Mutating a minibinder against Rheinheimera single-stranded DNA-binding protein

The target, single-stranded DNA-binding protein from Rheinheimera: MATDTFILLSVSAGIMEEKGRDPMPYASIEVANVRAKDSSRDGRVVYGSPVLKLKLIDEQTGLPNIQLAKALAKADCYGKPVNFSGVYELAKVKGVEQMTFTVLDAELDAKPVPVKAAS

The starting 73-residue minibinder: SSEIEAVLNRLGMNSPFVLDPIRRALEHSGLSPEERRRLARRFAAAAKKTKSKKEFWEAFLDFLDAIQEAKRQ

The predicted pose of the binder on its target:
């Protein structure tokens, strides 16, 4: 179990309905790193903070954590740093192994890490 | 439990991928056995009325909400 801070950009959750597939719950967030940090991968250099898509999983059920997604949306913390807890894993994203962070919980009544100096 | 399995069979959803999360939600709830039985009966009643896989998942999510509400009491 790891704890990390990201700037919350958006929350997406519901029951996915696509032709030819069984309806399935889904829950994810889009975040940015708290501090802008240049990176390089696969010959591509990215300046600033790329948007990351993280899955929300209910550890007890193993299903997408729609309840956490609703709580994040209700907290109205968009554009603000939020402390998340979860697990870093190697996963294949479009055939490429990358480190990903799966979110299991969030500190919604916590004091987010500031992203800039107050003055 | 057997009531939920009948609903899953009717909907073509009877698999461990569906059954295990349902069972884990009750087992790890932290609620008293009496509350678990009450919520399980409420869920079964709602599930019996569902006519689609989507409606079933909606009823299950309502069930998870009811579990969380019960834990706050």
């Amino acid at each position: 179990m790891a704890t990390d801070t990201f700037i919350l950009l958006s929350v997406s959750a519901g029951i996915m309905e696509e032709k030819g597939r069984d309806p399935m719950p889904y829950a994810s967030i889009e975040v940015a790193n708290v501090r802008a940090k240049d990176s390089s991968r696969d010959g591509r250099v990215v300046y600033g903070s790329p948007v990351l898509k993280l899955k929300l999983i209910d550890e007890q059920t193993g299903l997408p954590n729609i309840q956490l997604a609703k709580a994040l949306a209700k907290a109205d913390c968009y554009g603000k740093p939020v402390n998340f807890s979860g697990v870093y894993e190697l996963a294949k994203v479009k055939g490429v192994e990358q480190m990903t962070f799966t979110v299991l919980d969030a500190e919604l009544d916590a004091k987010p890490v500031p992203v800039k100096a107050a003055s | 439990s057997s009531e939920i399995e009948a609903v899953l069979n009717r909907l073509g959803m009877n698999s461990p991928f569906v059954l295990d999360p349902i069972r884990r939600a009750l087992e790890h709830s932290g609620l008293s056995p009496e509350e678990r039985r009450r919520l399980a009966r409420r869920f079964a009643a709602a599930a019996k009325k569902t006519k689609s896989k989507k409606e079933f998942w909606e009823a299950f999510l309502d069930f998870l909400d009811a579990i969380q509400e019960a834990k706050r009491q």

The site on the target combined hydrophobic residues (Ile15, Pro23, Met24, Pro25, Leu63, Ile66) with charged and polar ones (Glu17, Asp22, Gln60, Thr61, Gln67, Lys70), and the binder met it with helices 2 and 4. Every structure and binding outcome here was computed, not measured in an experiment. Each mutant was made from, and compared with, the best design so far, called the incumbent.

The first mutant, P21I, decreased predicted affinity. Pro21 in binder helix 2 had rested against target Thr61 and Leu63, and the isoleucine version could not be placed reliably. The compact proline ring may have suited that loop better than a branched side chain.

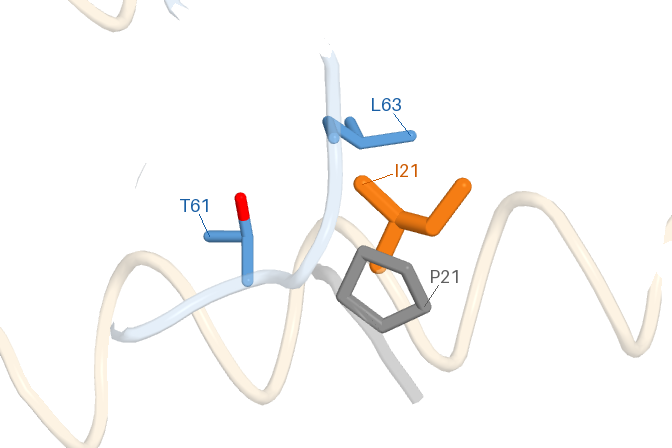
P21I beside target Thr61 and Leu63, with the old side chain in gray, the new one in orange and target residues in blue. Throughout, dashed lines are the polar contacts of just the one model drawn; the text goes by what most predictions agree on, which may be fewer bonds.

With A25N/Q68D, predicted affinity also fell. Binder Ala25 had only grazed target Thr61, while Gln68 in helix 4 lay against target Gln67. Aspartate is shorter and charged and might have lost that contact, but the mutant's pose was uncertain and either mutation could have been responsible.

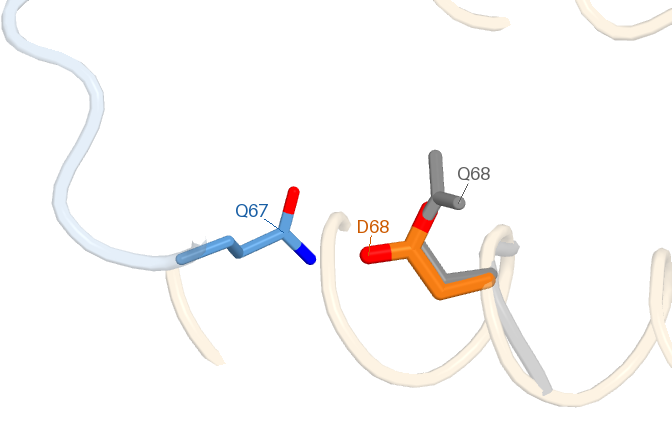
Q68D near target Gln67, with the mutant laid onto the earlier design's pose.

K53A/E58I lowered predicted affinity. In binder helix 4, Lys53 had contacted target Asp22 and Pro23, forming a salt bridge with the aspartate, whereas Glu58 hardly reached target Ile15. No dependable pose emerged. Alanine cannot form that bridge, a plausible cost, although the two mutations were not separated.

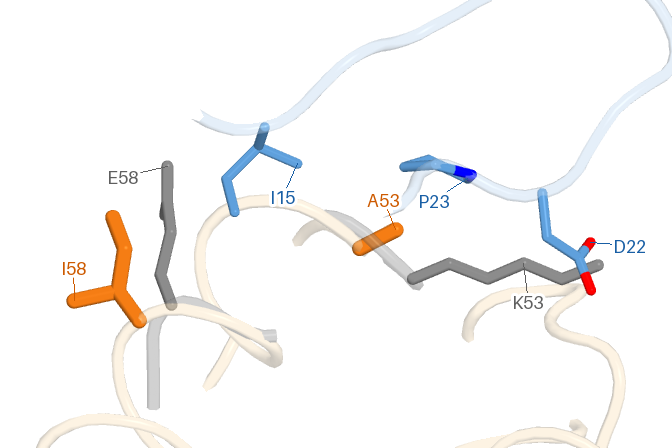
K53A/E58I with target Ile15, Asp22 and Pro23.

H28G/L61I produced a large increase in predicted affinity and became the incumbent. Binder His28 had leaned on target Gln60, which glycine scarcely touched. Binder Ile61 kept leucine's contacts with target Ile15 and Ile66 and gained a backbone hydrogen bond to target Gln67, while binder Leu64 traded its own backbone bond to that glutamine for packing. Helix 4 may have settled more favorably, or removing the histidine may have relieved crowding; neither mutation was tested alone.

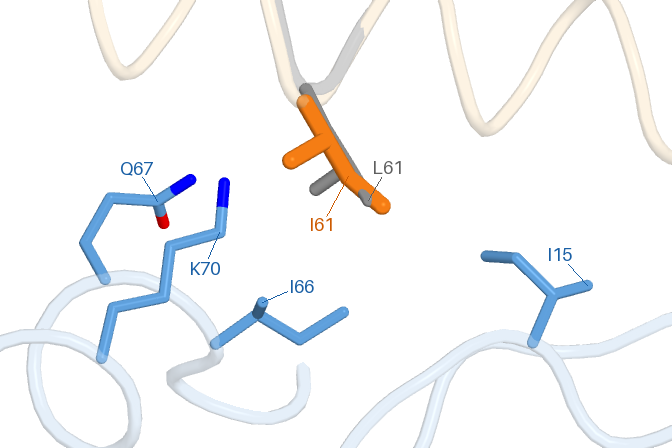
L61I among target Ile15, Ile66, Gln67 and Lys70.

R24K/L64P sharply decreased predicted affinity. Arg24 in binder helix 2 had lain against target Gln60, bonded to it through its own backbone, and hydrogen-bonded to the backbones of target Gln60 and Thr61. Binder Leu64 had contacted target Gln67. The mutant had no trustworthy pose, but lysine lacks arginine's spread of hydrogen-bond donors, and proline could have distorted helix 4.

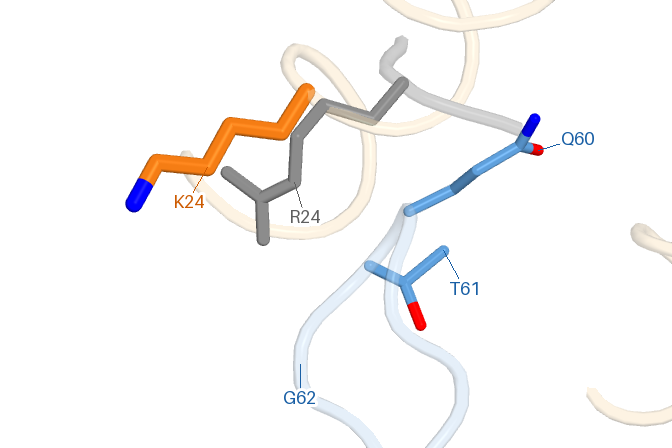
R24K next to target Gln60, Thr61 and Gly62.

For R24L/L64H, predicted affinity again dropped steeply. Binder Leu24 only brushed target Gln60 and Thr61, with none of arginine's hydrogen bonds. Binder His64 kept the contact with target Gln67 and added packing and a hydrogen bond to target Asp58. That new bond apparently could not offset the lost ones, or histidine carried a cost of its own.

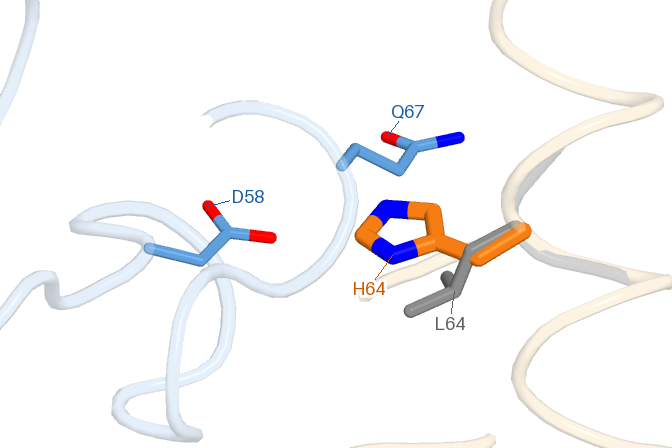
L64H with target Asp58 and Gln67.

R24H/I61Q brought a large decrease in predicted affinity, and the binding mode was unresolved. Histidine probably could not reach the target backbone as binder Arg24 had, and glutamine put a polar amide where binder Ile61 had met the hydrophobic target residues Ile15 and Ile66. Both could have contributed.

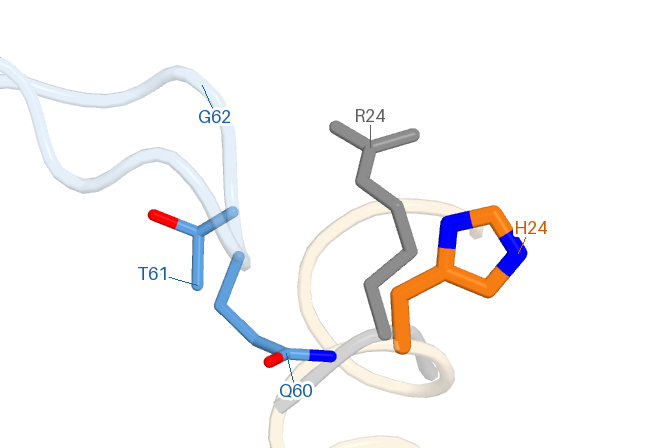
R24H near target Gln60, Thr61 and Gly62, with the mutant superimposed on the earlier design's pose.

D65N alone greatly decreased predicted affinity. Asp65 in binder helix 4 had made a hydrogen bond to target Gln67 and a salt bridge with target Lys70. The mutant could not be positioned with confidence. Because asparagine is nearly the same size but neutral, the negative charge was likely what mattered.

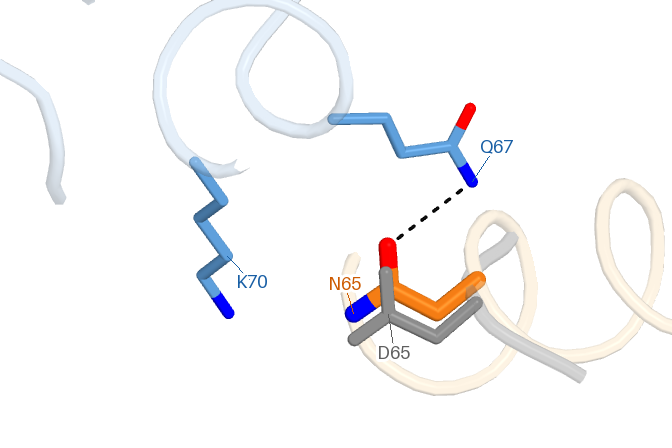
D65N beside target Gln67 and Lys70.

P21I, retried on the H28G/L61I incumbent, decreased predicted affinity there too. Binder Pro21 had contacted only target Leu63 in this background, and isoleucine reached target Thr61 as well. Touching more of the target did not make a better modelled interface.

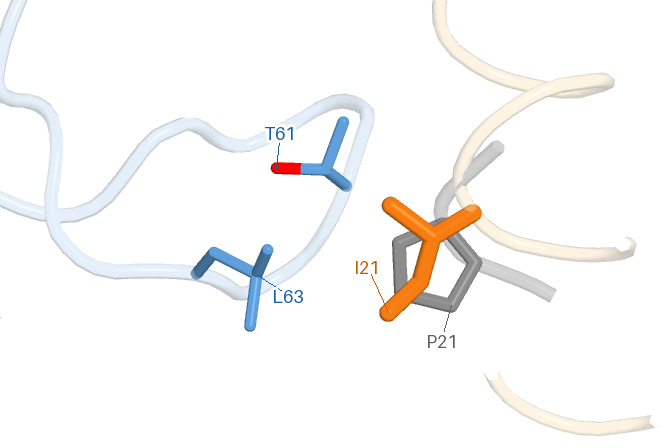
P21I with target Thr61 and Leu63.

With P21L, predicted affinity went down as well. Leucine likewise added target Thr61 to the Leu63 contact, but binder Arg24 lost its hydrogen bond to the backbone of target Gln60. Together, the substitutions suggested that proline's small size or backbone constraint helped seat helix 2.

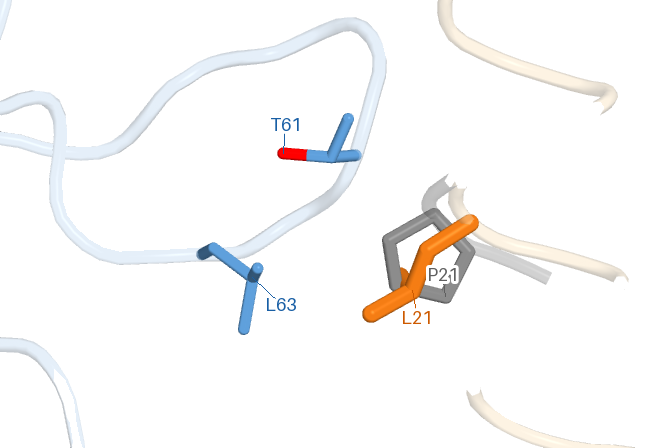
P21L with target Thr61 and Leu63.

K54R left predicted affinity about the same, so the incumbent stayed. Like Lys54 in binder helix 4, arginine lay against target Ile15, Glu17 and Pro23 and formed a salt bridge with the glutamate. Its extra hydrogen bond to the backbone of target Ile15 brought no evident benefit; either long, positive side chain seemed to serve.

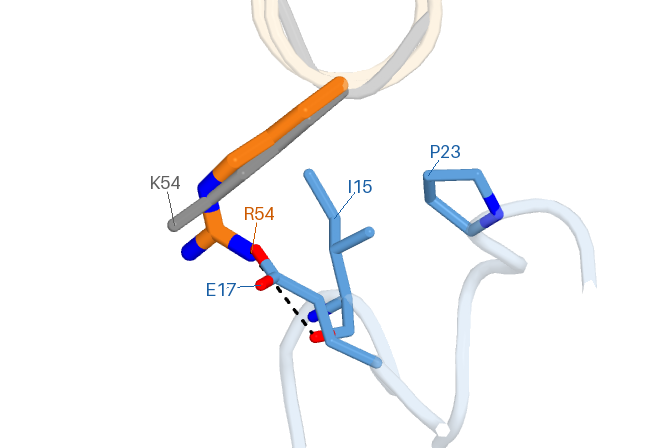
K54R among target Ile15, Glu17 and Pro23.

R24Y/E58Q sent predicted affinity far down. Tyrosine replaced the arginine that bonded to the backbones of target Gln60 and Thr61, while glutamine neutralized binder Glu58, which only skimmed target Ile15. Losing arginine was the likelier cause, though this was a double mutant without a credible pose.

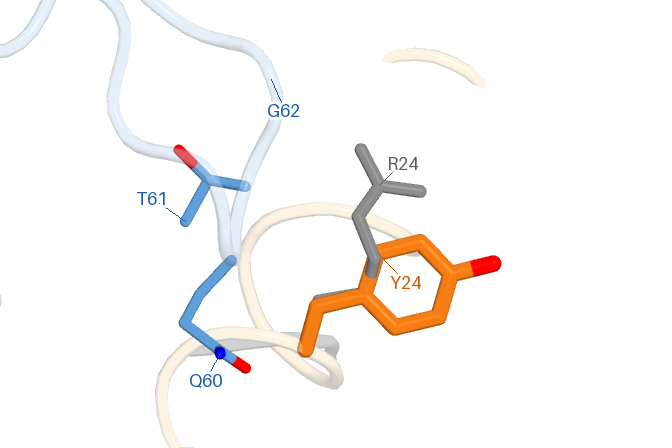
R24Y next to target Gln60, Thr61 and Gly62.

F60M greatly increased predicted affinity and was carried forward in the new incumbent. Phe60 in binder helix 4 had sat against target Leu63, yet methionine made no consistent target contact, and binder Leu64 also lost its packing against target Gln67. These contacts did not explain the gain. A flexible side chain might have let the helices settle better than the rigid ring did.

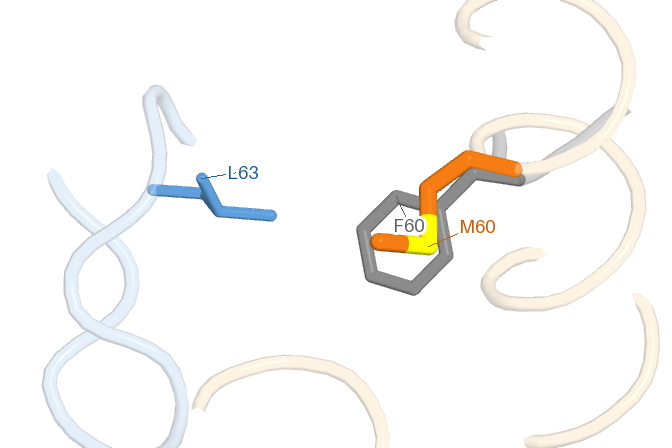
F60M near target Leu63.

T50A made no appreciable difference to predicted affinity and was not kept. The position lay in a binder loop, where neither threonine nor alanine engaged the target steadily.

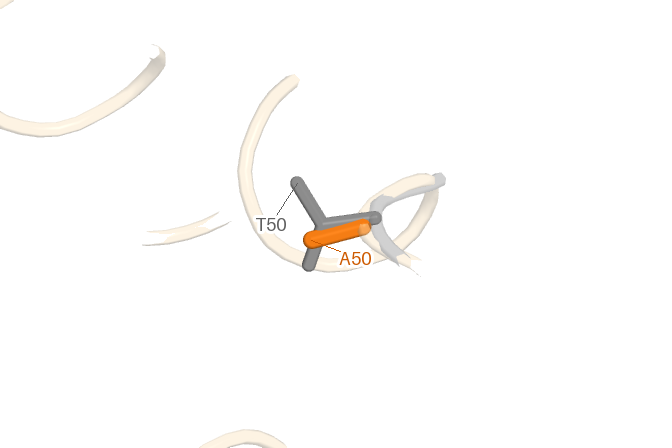
T50A, with no target residue close enough to draw.

After N9R/S52T, predicted affinity was essentially unchanged, and the incumbent remained. Binder positions 9, in helix 1, and 52, in a loop, had no lasting target contact before or after.

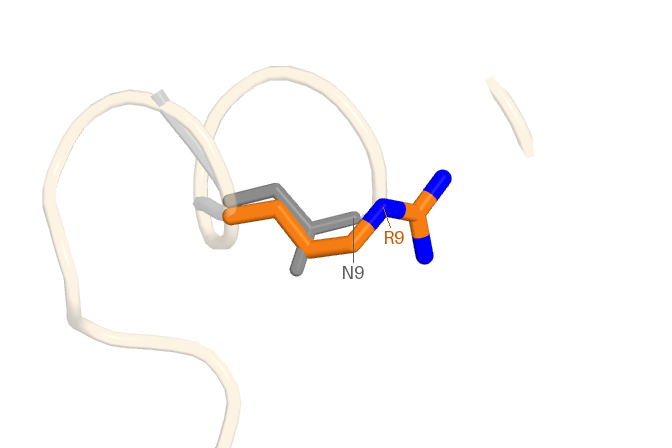
N9R, with no target residue near enough to show.

L64F decreased predicted affinity. Binder Leu64 by then made only glancing contact with target Leu63 and Gln67, whereas phenylalanine pressed against target Thr61 and Leu63. Binder Phe17 gained contact with target Leu63, but binder Gln68 lost target Gln67. The bulkier ring may have shifted the end of helix 4 away from the target.

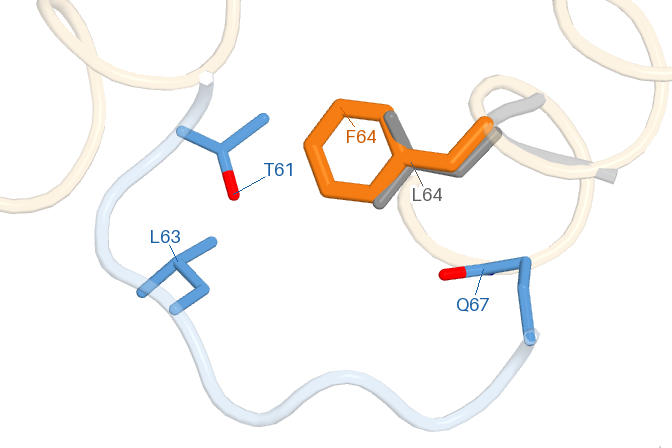
L64F with target Thr61, Leu63 and Gln67.

The best design overall was H28G/F60M/L61I, with a confidently modelled interface and far higher predicted affinity than the start: SSEIEAVLNRLGMNSPFVLDPIRRALEGSGLSPEERRRLARRFAAAAKKTKSKKEFWEAMIDFLDAIQEAKRQ

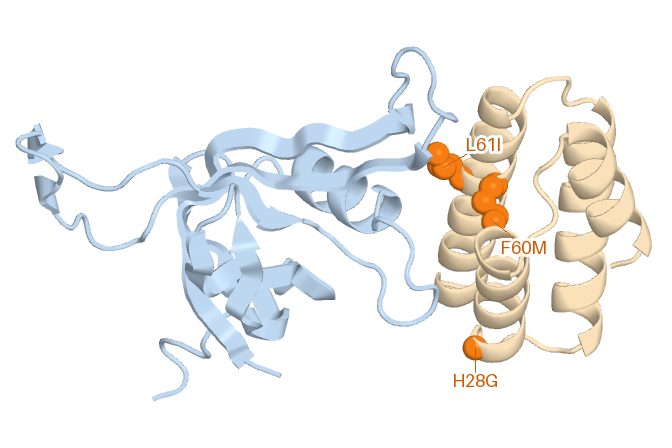
The final complex, with the target in pale blue, the binder in pale orange and the side chains that differ from the start as orange spheres.

The predictions favored a binder whose helix 4 laid hydrophobic side chains between complementary charges. In the best design, binder Trp57 covered target Ile15, Pro25 and Leu63 and hydrogen-bonded to the backbone of target Pro23, while binder Ile61 met target Ile15 and Ile66. A negative Asp65 facing target Lys70 was the best-supported charge preference. At the other end, binder Lys53 paired with target Asp22, and either lysine or arginine at 54 paired with target Glu17. Binder Glu58 and Gln68 added contacts with target Ile15 and Gln67, respectively.

On binder helix 2, the favored arrangement had Phe17 against target Met24, compact Pro21 against target Leu63, and Arg24 at the target loop, where it ended with a backbone hydrogen bond to Gln60 and packing against Thr61. Every mutant lacking Arg24 had much lower predicted affinity, though each carried a second mutation; binder Phe17 and Trp57 were never varied. The predictions also preferred methionine to phenylalanine at binder position 60, and Gly28 with Ile61 as a pair. They argued against neutralizing Asp65, replacing Arg24, putting larger aliphatic residues at 21 or placing a ring at 64, even where the change added contacts.